Nanobody design against a Chloroflexota VOC domain-containing protein

The site on this target, a VOC domain-containing protein from Chloroflexota, posed a problem of mixed chemistry. A helix and a neighbouring short strand presented leucine, alanine and aromatic side chains among acidic and other polar groups. A binder had to cover the nonpolar surface without stranding the polar groups, which give up contact with water as they are buried.

Target sequence: MLNKITGIIIWTDQLDIMVNFYKNLLGLTVHSIRPNFVTFDLGGERFNIGTHDKVFGMAKDPYRIMLNFEVDDIYEISNKLLANNISFLREPEKEHWGGLVATFSDPDGNILQLLQQK

Starting nanobody (VHH, 124 residues): QVKLEESGGGLVQAGGSLRLSCAASERPDDDTLNAWFRQAPGAEREFVAVIGWYGGRTYYADSVKGRFTISRDNAKVTVYLQMNNLKREDTAVYFCAVLRRKRSGGRTSVDTYWGQGTQVTVSS

The predicted pose of the binder on its target:
Amino acid sequence: MLNKITGIIIWTDQLDIMVNFYKNLLGLTVHSIRPNFVTFDLGGERFNIGTHDKVFGMAKDPYRIMLNFEVDDIYEISNKLLANNISFLREPEKEHWGGLVATFSDPDGNILQLLQQK
Amino acid sequence: QVKLEESGGGLVQAGGSLRLSCAASERPDDDTLNAWFRQAPGAEREFVAVIGWYGGRTYYADSVKGRFTISRDNAKVTVYLQMNNLKREDTAVYFCAVLRRKRSGGRTSVDTYWGQGTQVTVSS
């Protein structure tokens, strides 16, 4: 049976913009850079962004798959994102189970979520 | 509109300190973030630090973390940037910014209001 998710791939037609967003704004650590494929290390797993000849434009169904990123201080990160012109669908707010979440988009319109544990 | 006036820039030796001030024409409210950006010659304006919402939480660019401190005095309607252990790479025009919460189209973002900038020059 399946054991775990070991990584993700986000395909895009605007690699430089997407890589800049995840690298410089979200602070992901680069593992390797190739002309059409950039790999980041995140929490011991691979977070990949690359070009694919069947992928163009904005996410067509942006709520279908939502990435959740754990953060230590959701308010500090959210202030940085706002200062750098990111708009929020959902500002940091408390969930029923006690954690905090915030929701915004990457440059392709994929919906992303921050999660601060209780 | 909000008017911003920076002061405290100047020439300083590497390793030295400066304190920038930004006086605002309007008192900040709960919908206001304050930030500093900088622009070196031939470069794009870059983020330095932000303070605001949620109990005055701060965030710093990696290049200045541990050396710079953003703060504000709500009574004086003034934002500060304390810059310690200055390096030649810190040479830039520094801009203060006020970011006001804007809710439009079901999203929260900011409208940004800029000061005119103050020059900081770090010499060897």

Residues are numbered sequentially along each chain, not by an antibody scheme. All structures and binding outcomes here came from computation, and none was measured.

In the starting model, binder L33 (CDR1), F47 (framework) and V50, W53, Y54, R57 and Y59 (CDR2) lay over the target helix, which ran from Y75 to N84. CDR3 reached the target strand at F88 and L89, where binder T108 made a backbone-to-backbone hydrogen bond with F88. Binder R57 and R101 formed salt bridges with target D73 and E91, respectively. Each mutant was made from the running best and compared with it, and every mutation was in the binder.

Mutant 1. In the presence of L99M, predicted binding to the target appeared enhanced. This CDR3 position rested against target A83 both as leucine and as methionine. The unchanged contact did not explain the gain, though an unbranched, flexible side chain may have fitted more easily against the small alanine. L99M was carried forward into the running best.

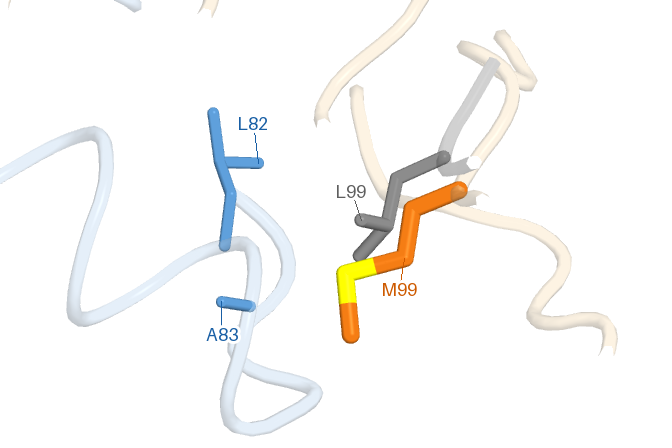
L99M beside target L82 and A83, with the old side chain in gray, the new one in orange and target residues in blue. The close-ups each come from a single predicted structure, whose polar contacts are dashed; the discussion ignores those that don't recur across predictions.

Mutant 2. Following Y54R and S109L, the modelled complex showed roughly unchanged binding. In the running best, binder Y54 lay against target Y75, N79 and P92 and hydrogen-bonded to E91, whereas arginine kept only Y75. Position 109 in CDR3 met target S87 with either side chain. Binder W53 and R57 lost their backbone hydrogen bonds to target N79, but W53 picked up target E91 and P92, perhaps making up for the missing tyrosine ring. Neither mutation was kept.

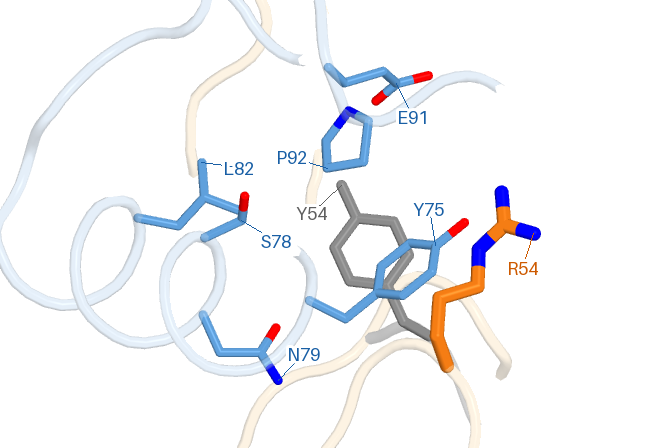
Y54R with target Y75, S78, N79, L82, E91 and P92.

Mutant 3. R101Y seemed to diminish predicted affinity sharply. Binder R101 in CDR3 had formed a salt bridge with target E91, and with tyrosine there the complex could not be modelled reliably. Tyrosine can donate a hydrogen bond but has no positive charge, so losing the ion pair was a likely cause. R101 stayed.

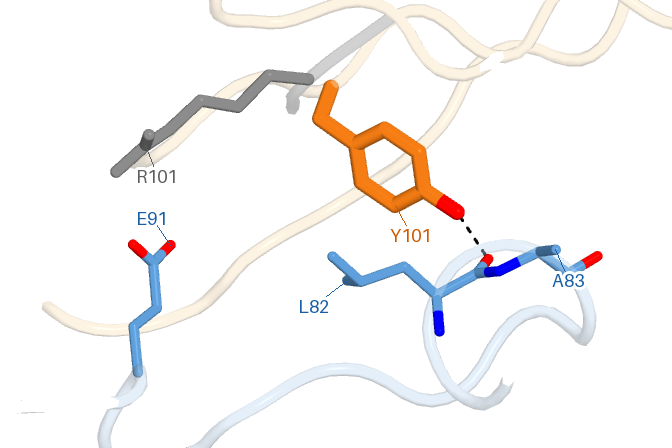
R101Y with target L82, A83 and E91.

Mutant 4. M99D and T112E were introduced together, and predicted affinity for the target worsened greatly. Binder M99 had covered target A83, while T112, further along CDR3, only grazed target N85. The mutant had no dependable binding geometry. Burying aspartate against an alanine methyl group would be costly, and two added negative charges may have been unwelcome at a site with acidic residues of its own. The two effects could not be separated, and the pair was dropped.

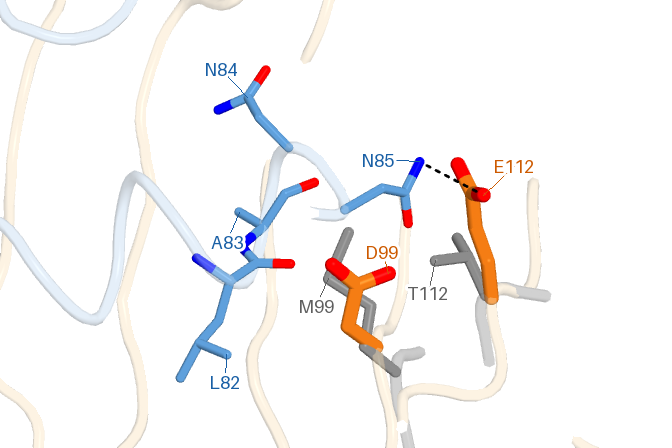
M99D and T112E with target L82, A83, N84 and N85.

Mutant 5. What R107N and V110I did to predicted binding was weaken it severely. Binder R107 had stretched along target S87, F88 and L89, with a hydrogen bond to S87, and binder V110 had sat against target L82. The model could not place the mutant with confidence. Short, polar asparagine may have covered the strand poorly, or the larger isoleucine may have crowded L82. Both CDR3 mutations were discarded.

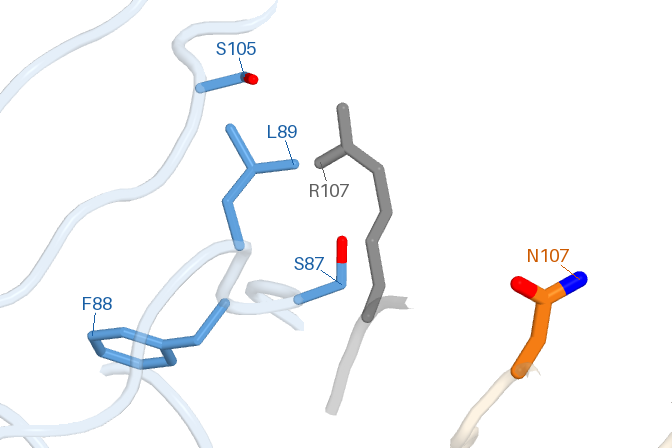
R107N, with the mutant laid onto the earlier design's pose, beside target S87, F88, L89 and S105.

Mutant 6. The R107G and T108N changes seemed to hurt predicted binding badly. Glycine removed the side chain that had lain along the target strand. Binder T108 had paired its backbone with target F88 while both touching and hydrogen-bonding to target E91. No trustworthy pose emerged for the mutant. A more flexible glycine next to the loss of a strand-favoring threonine could have loosened this stretch of CDR3, but neither mutation was tested alone, and neither was kept.

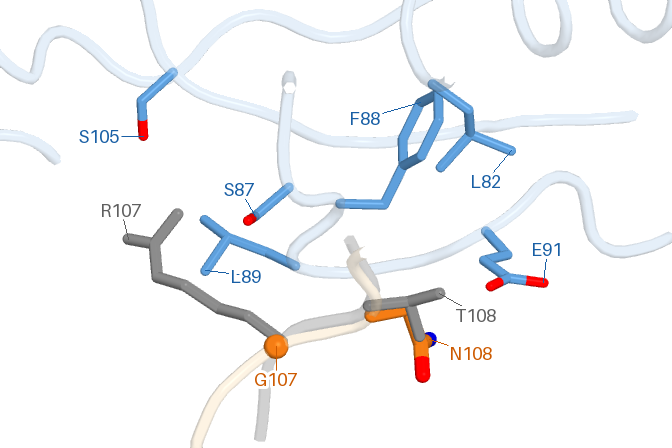
R107G and T108N with target L82, S87, F88, L89, E91 and S105.

Mutant 7. With G106V and S109I present, modelled binding appeared diminished. Binder position 106 only skimmed target F88 and L89 before and after, and position 109 stayed against target S87. The added nonpolar bulk thus found no new partners, and the contacts gave no clear reason for the decline. The running best was unchanged.

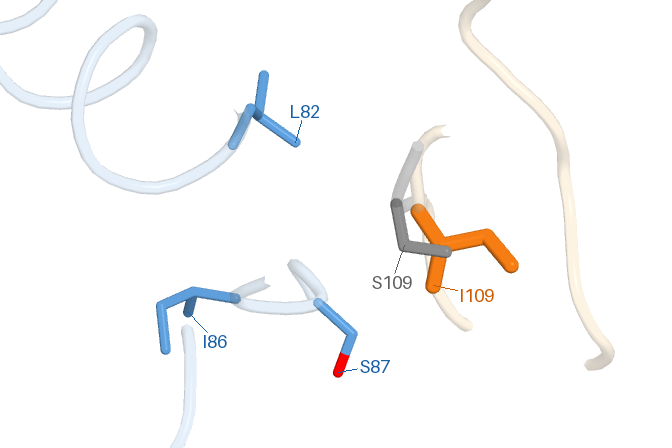
S109I with target L82, I86 and S87.

Mutant 8. Following L33F, the complex showed impaired binding in the prediction. The CDR1 leucine had touched target N79 and L82, whereas phenylalanine touched L82 and A83. Binder Y59 gained a hydrogen bond to target K80 but lost target I77, binder F47 came away from K80, and binder W53 lost its backbone hydrogen bond to N79. These scattered changes suggested that the larger ring altered how the nanobody sat on the helix. L33 was retained.

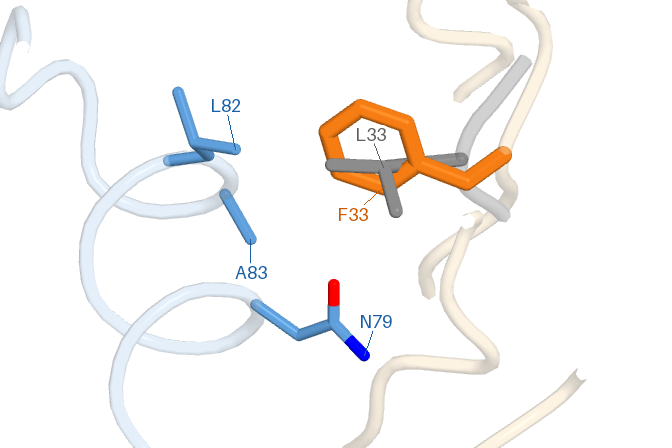
L33F with target N79, L82 and A83.

Mutant 9. V50I with S109F seemed to diminish predicted affinity. Binder V50 had contacted target N79 and A83, but isoleucine kept only N79. Phenylalanine at 109 met target S87, just as serine had. Binder W53 gained packing against target N79, and binder K65 formed a salt bridge with target E76. Against that, binder L33 lost target N79 and L82, and binder F47 lost target K80. The pair was not carried forward.

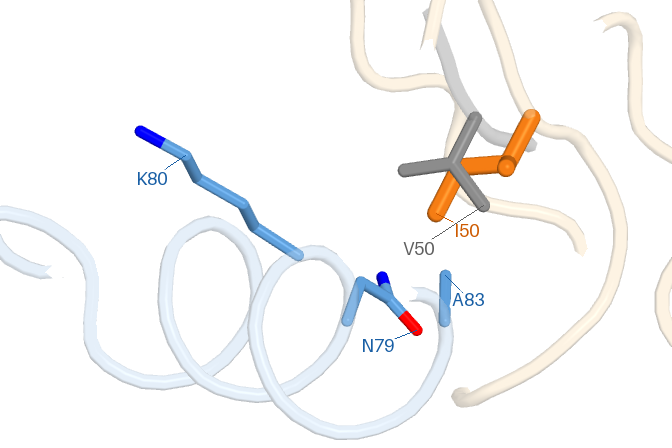
V50I in the double mutant, with target N79, K80 and A83.

Mutant 10. V50I was then made alone, and predicted affinity worsened. Position 50 again lost target A83, binder W53 gained target N79, and binder L33 and F47 lost the same helix contacts as in mutant 9. V50I was therefore enough to produce those losses without S109F. One extra carbon apparently sufficed to disturb neighbouring side chains at this close-fitting spot, and valine stayed.

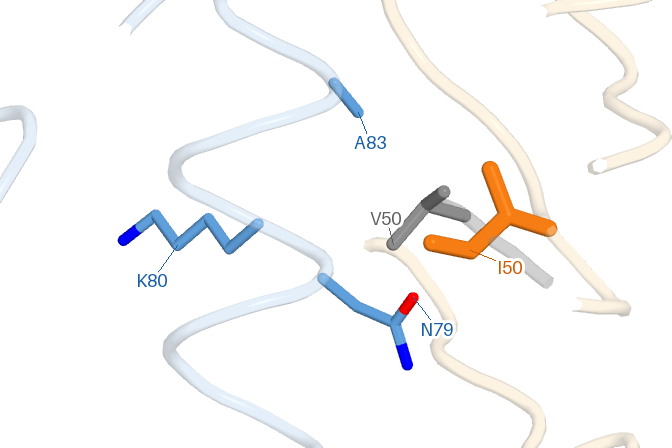
V50I alone, with target N79, K80 and A83.

Mutant 11. What R101D did to modelled binding was weaken it drastically. The arginine that had paired with target E91 became a short side chain with the same charge as the glutamate, and no credible pose was found. Repulsion may have contributed, but neutral tyrosine had also fared very poorly, so the missing salt bridge was the simpler shared explanation. The mutation was rejected.

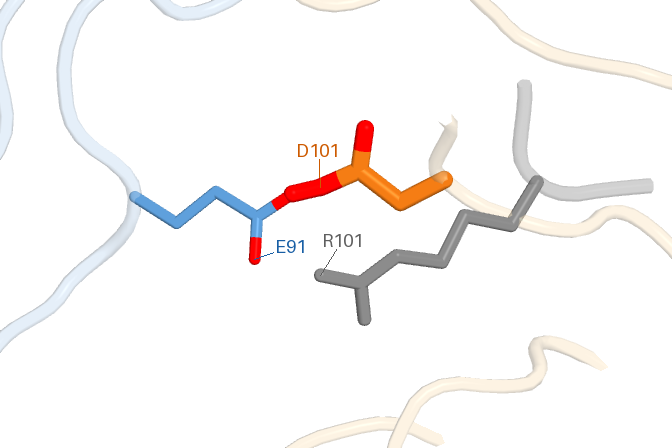
R101D with target E91.

Mutant 12. The W53N and R57N changes in CDR2 seemed to hurt predicted binding. Binder W53 had covered target L82 and made a backbone hydrogen bond to target N79, while asparagine merely brushed both. At binder position 57, asparagine kept target Y75, E76 and the backbone hydrogen bond to N79, but lost all contact with D73, including the salt bridge. Reduced nonpolar cover, the lost ion pair or both could have been responsible. Neither mutation was kept.

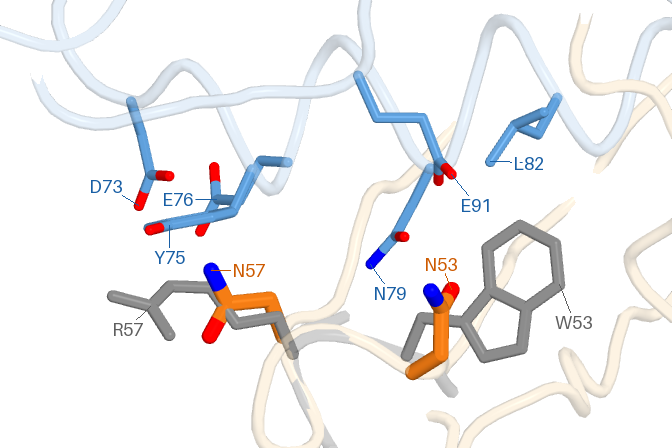
W53N and R57N with target D73, Y75, E76, N79, L82 and E91.

Mutant 13. In the presence of T58K and G106I, predicted binding appeared greatly diminished. Binder position 58 in CDR2 remained only marginally in touch with target E76, and the lysine formed no salt bridge. Isoleucine at 106 made fuller contact with target L89 than glycine had. These contacts did not account for so large a drop. As in mutant 7, CDR3 may have needed the backbone freedom of glycine, though that was never isolated. The pair was set aside.

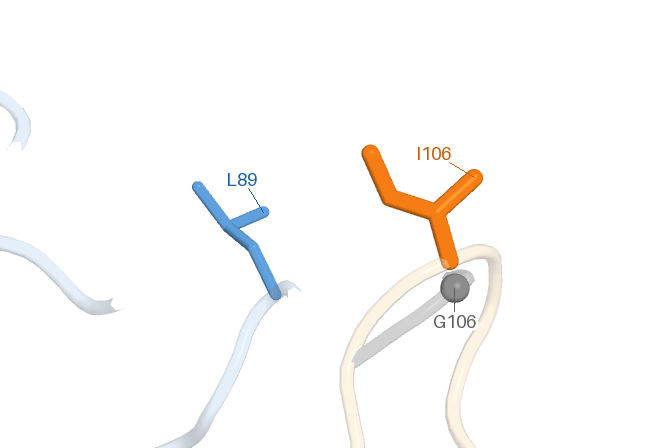
G106I with target L89.

Mutant 14. Following W53P and R107I, the modelled complex showed improved binding. Proline at binder position 53 kept the backbone hydrogen bond to target N79 but left target L82, which binder R101 now touched. Isoleucine at 107 kept only target L89, giving up F88 and S87, and binder S109 also eased away from S87. The contact losses did not explain the gain. Proline may have stiffened CDR2, and isoleucine may have suited the nonpolar L89 better than asparagine or glycine in the earlier pairs. Neither could be credited alone, and both entered the running best.

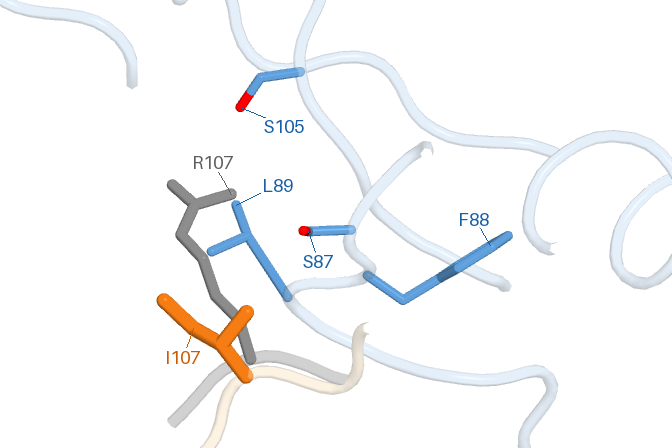
R107I with target S87, F88, L89 and S105.

Mutant 15. P53N with R101H seemed to reduce predicted affinity steeply. Asparagine preserved the backbone hydrogen bond from binder position 53 to target N79. Histidine at 101 still touched target L82 but made no salt bridge with target E91. Histidine is shorter than arginine and mostly uncharged at neutral pH, so the result fitted the other replacements of R101, although removing the proline may also have mattered. Both mutations were dropped.

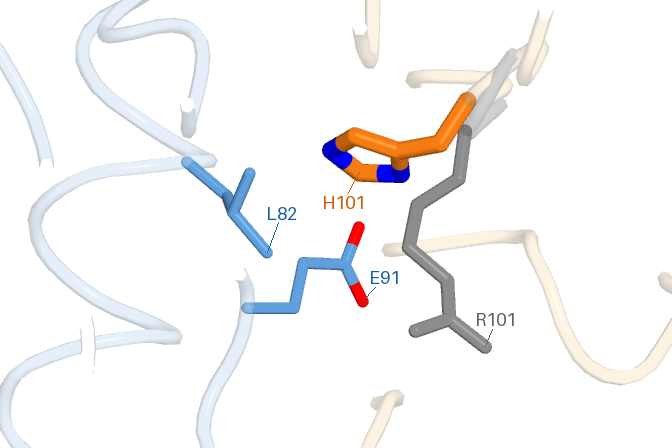
R101H with target L82 and E91.

Mutant 16. Y54K and S109V were combined, and predicted affinity worsened. Binder Y54 had contacted target Y75, N79 and P92 and hydrogen-bonded to E91, while lysine held no consistent contact. Binder P53 and R57 lost their backbone hydrogen bonds to target N79, and position 109 stayed on the fringe of target S87. Losing Y54 had been tolerated in mutant 2, possibly because arginine still reached Y75 and W53 was there to fill in. The running best stood.

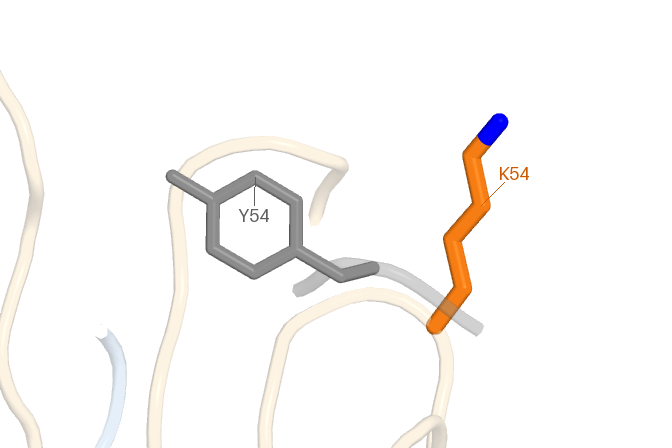
Y54K, with the old binder laid onto the new pose and no target residue close enough to be drawn.

Mutant 17. What G55R and R57K did to predicted binding was strengthen it. Binder G55 had made no stable contact, whereas arginine lay against target Y75 and hydrogen-bonded to it. Lysine at 57 kept the salt bridge with target D73, the contacts with Y75 and E76, and the backbone hydrogen bond to N79, and also packed against D73. Binder L33 traded target N79 for A83, binder P53 traded its N79 hydrogen bond for contact with L82, and binder Y54 gained target S78. Engaging Y75 more fully while preserving the ion pair was a plausible benefit, though the mutations were not separated. Both were carried forward.

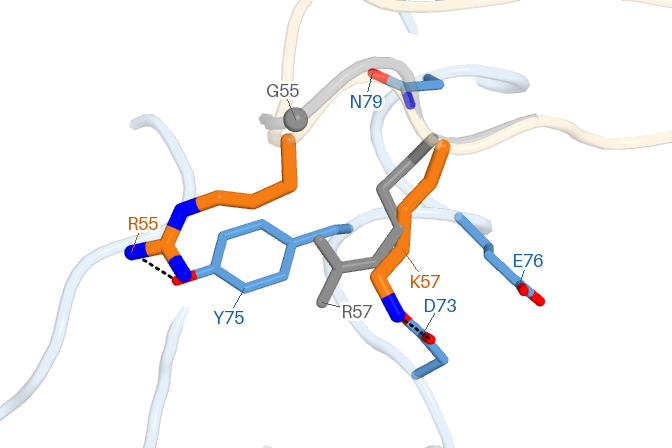
G55R and R57K with target D73, Y75, E76 and N79.

Mutant 17 was the overall best, carrying W53P, G55R, R57K, L99M and R107I. Its predicted binding was far better than that of the starting design, and its interface was modelled with confidence.

Final sequence: QVKLEESGGGLVQAGGSLRLSCAASERPDDDTLNAWFRQAPGAEREFVAVIGPYRGKTYYADSVKGRFTISRDNAKVTVYLQMNNLKREDTAVYFCAVMRRKRSGGITSVDTYWGQGTQVTVSS

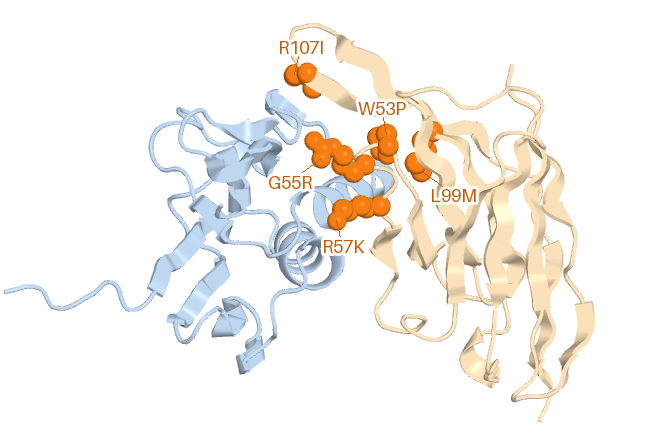
The whole final complex, with the target in pale blue, the binder in pale orange and side chains that differ from the start as orange spheres.

The predictions favored positive charge opposite the target's acidic loop residues. The clearest case was binder R101 against target E91, since every mutant replacing it fared far worse. In the final model, binder R103 also paired with E91, and binder K57 with target D73. Over target L82 and A83, the predictions favored nonpolar side chains of the right size: binder L33, V50 and M99, supported by F47, P53 and V110. Binder Y54, R55 and Y59 supplied broad packing along the helix, with hydrogen bonds from the first two. At the strand, the favored design set nonpolar I107 against target L89 and kept T108 for its bonds to target F88 and E91.

The predictions argued against enlarging binder L33 or V50 and against removing the charge at 101. On weaker evidence from paired mutations, they also disfavored acidic residues at 99 and 112, branched residues in place of G106, and asparagine at 53 or 57. Larger nonpolar side chains at binder position 109 brought no predicted benefit in any pairing tried.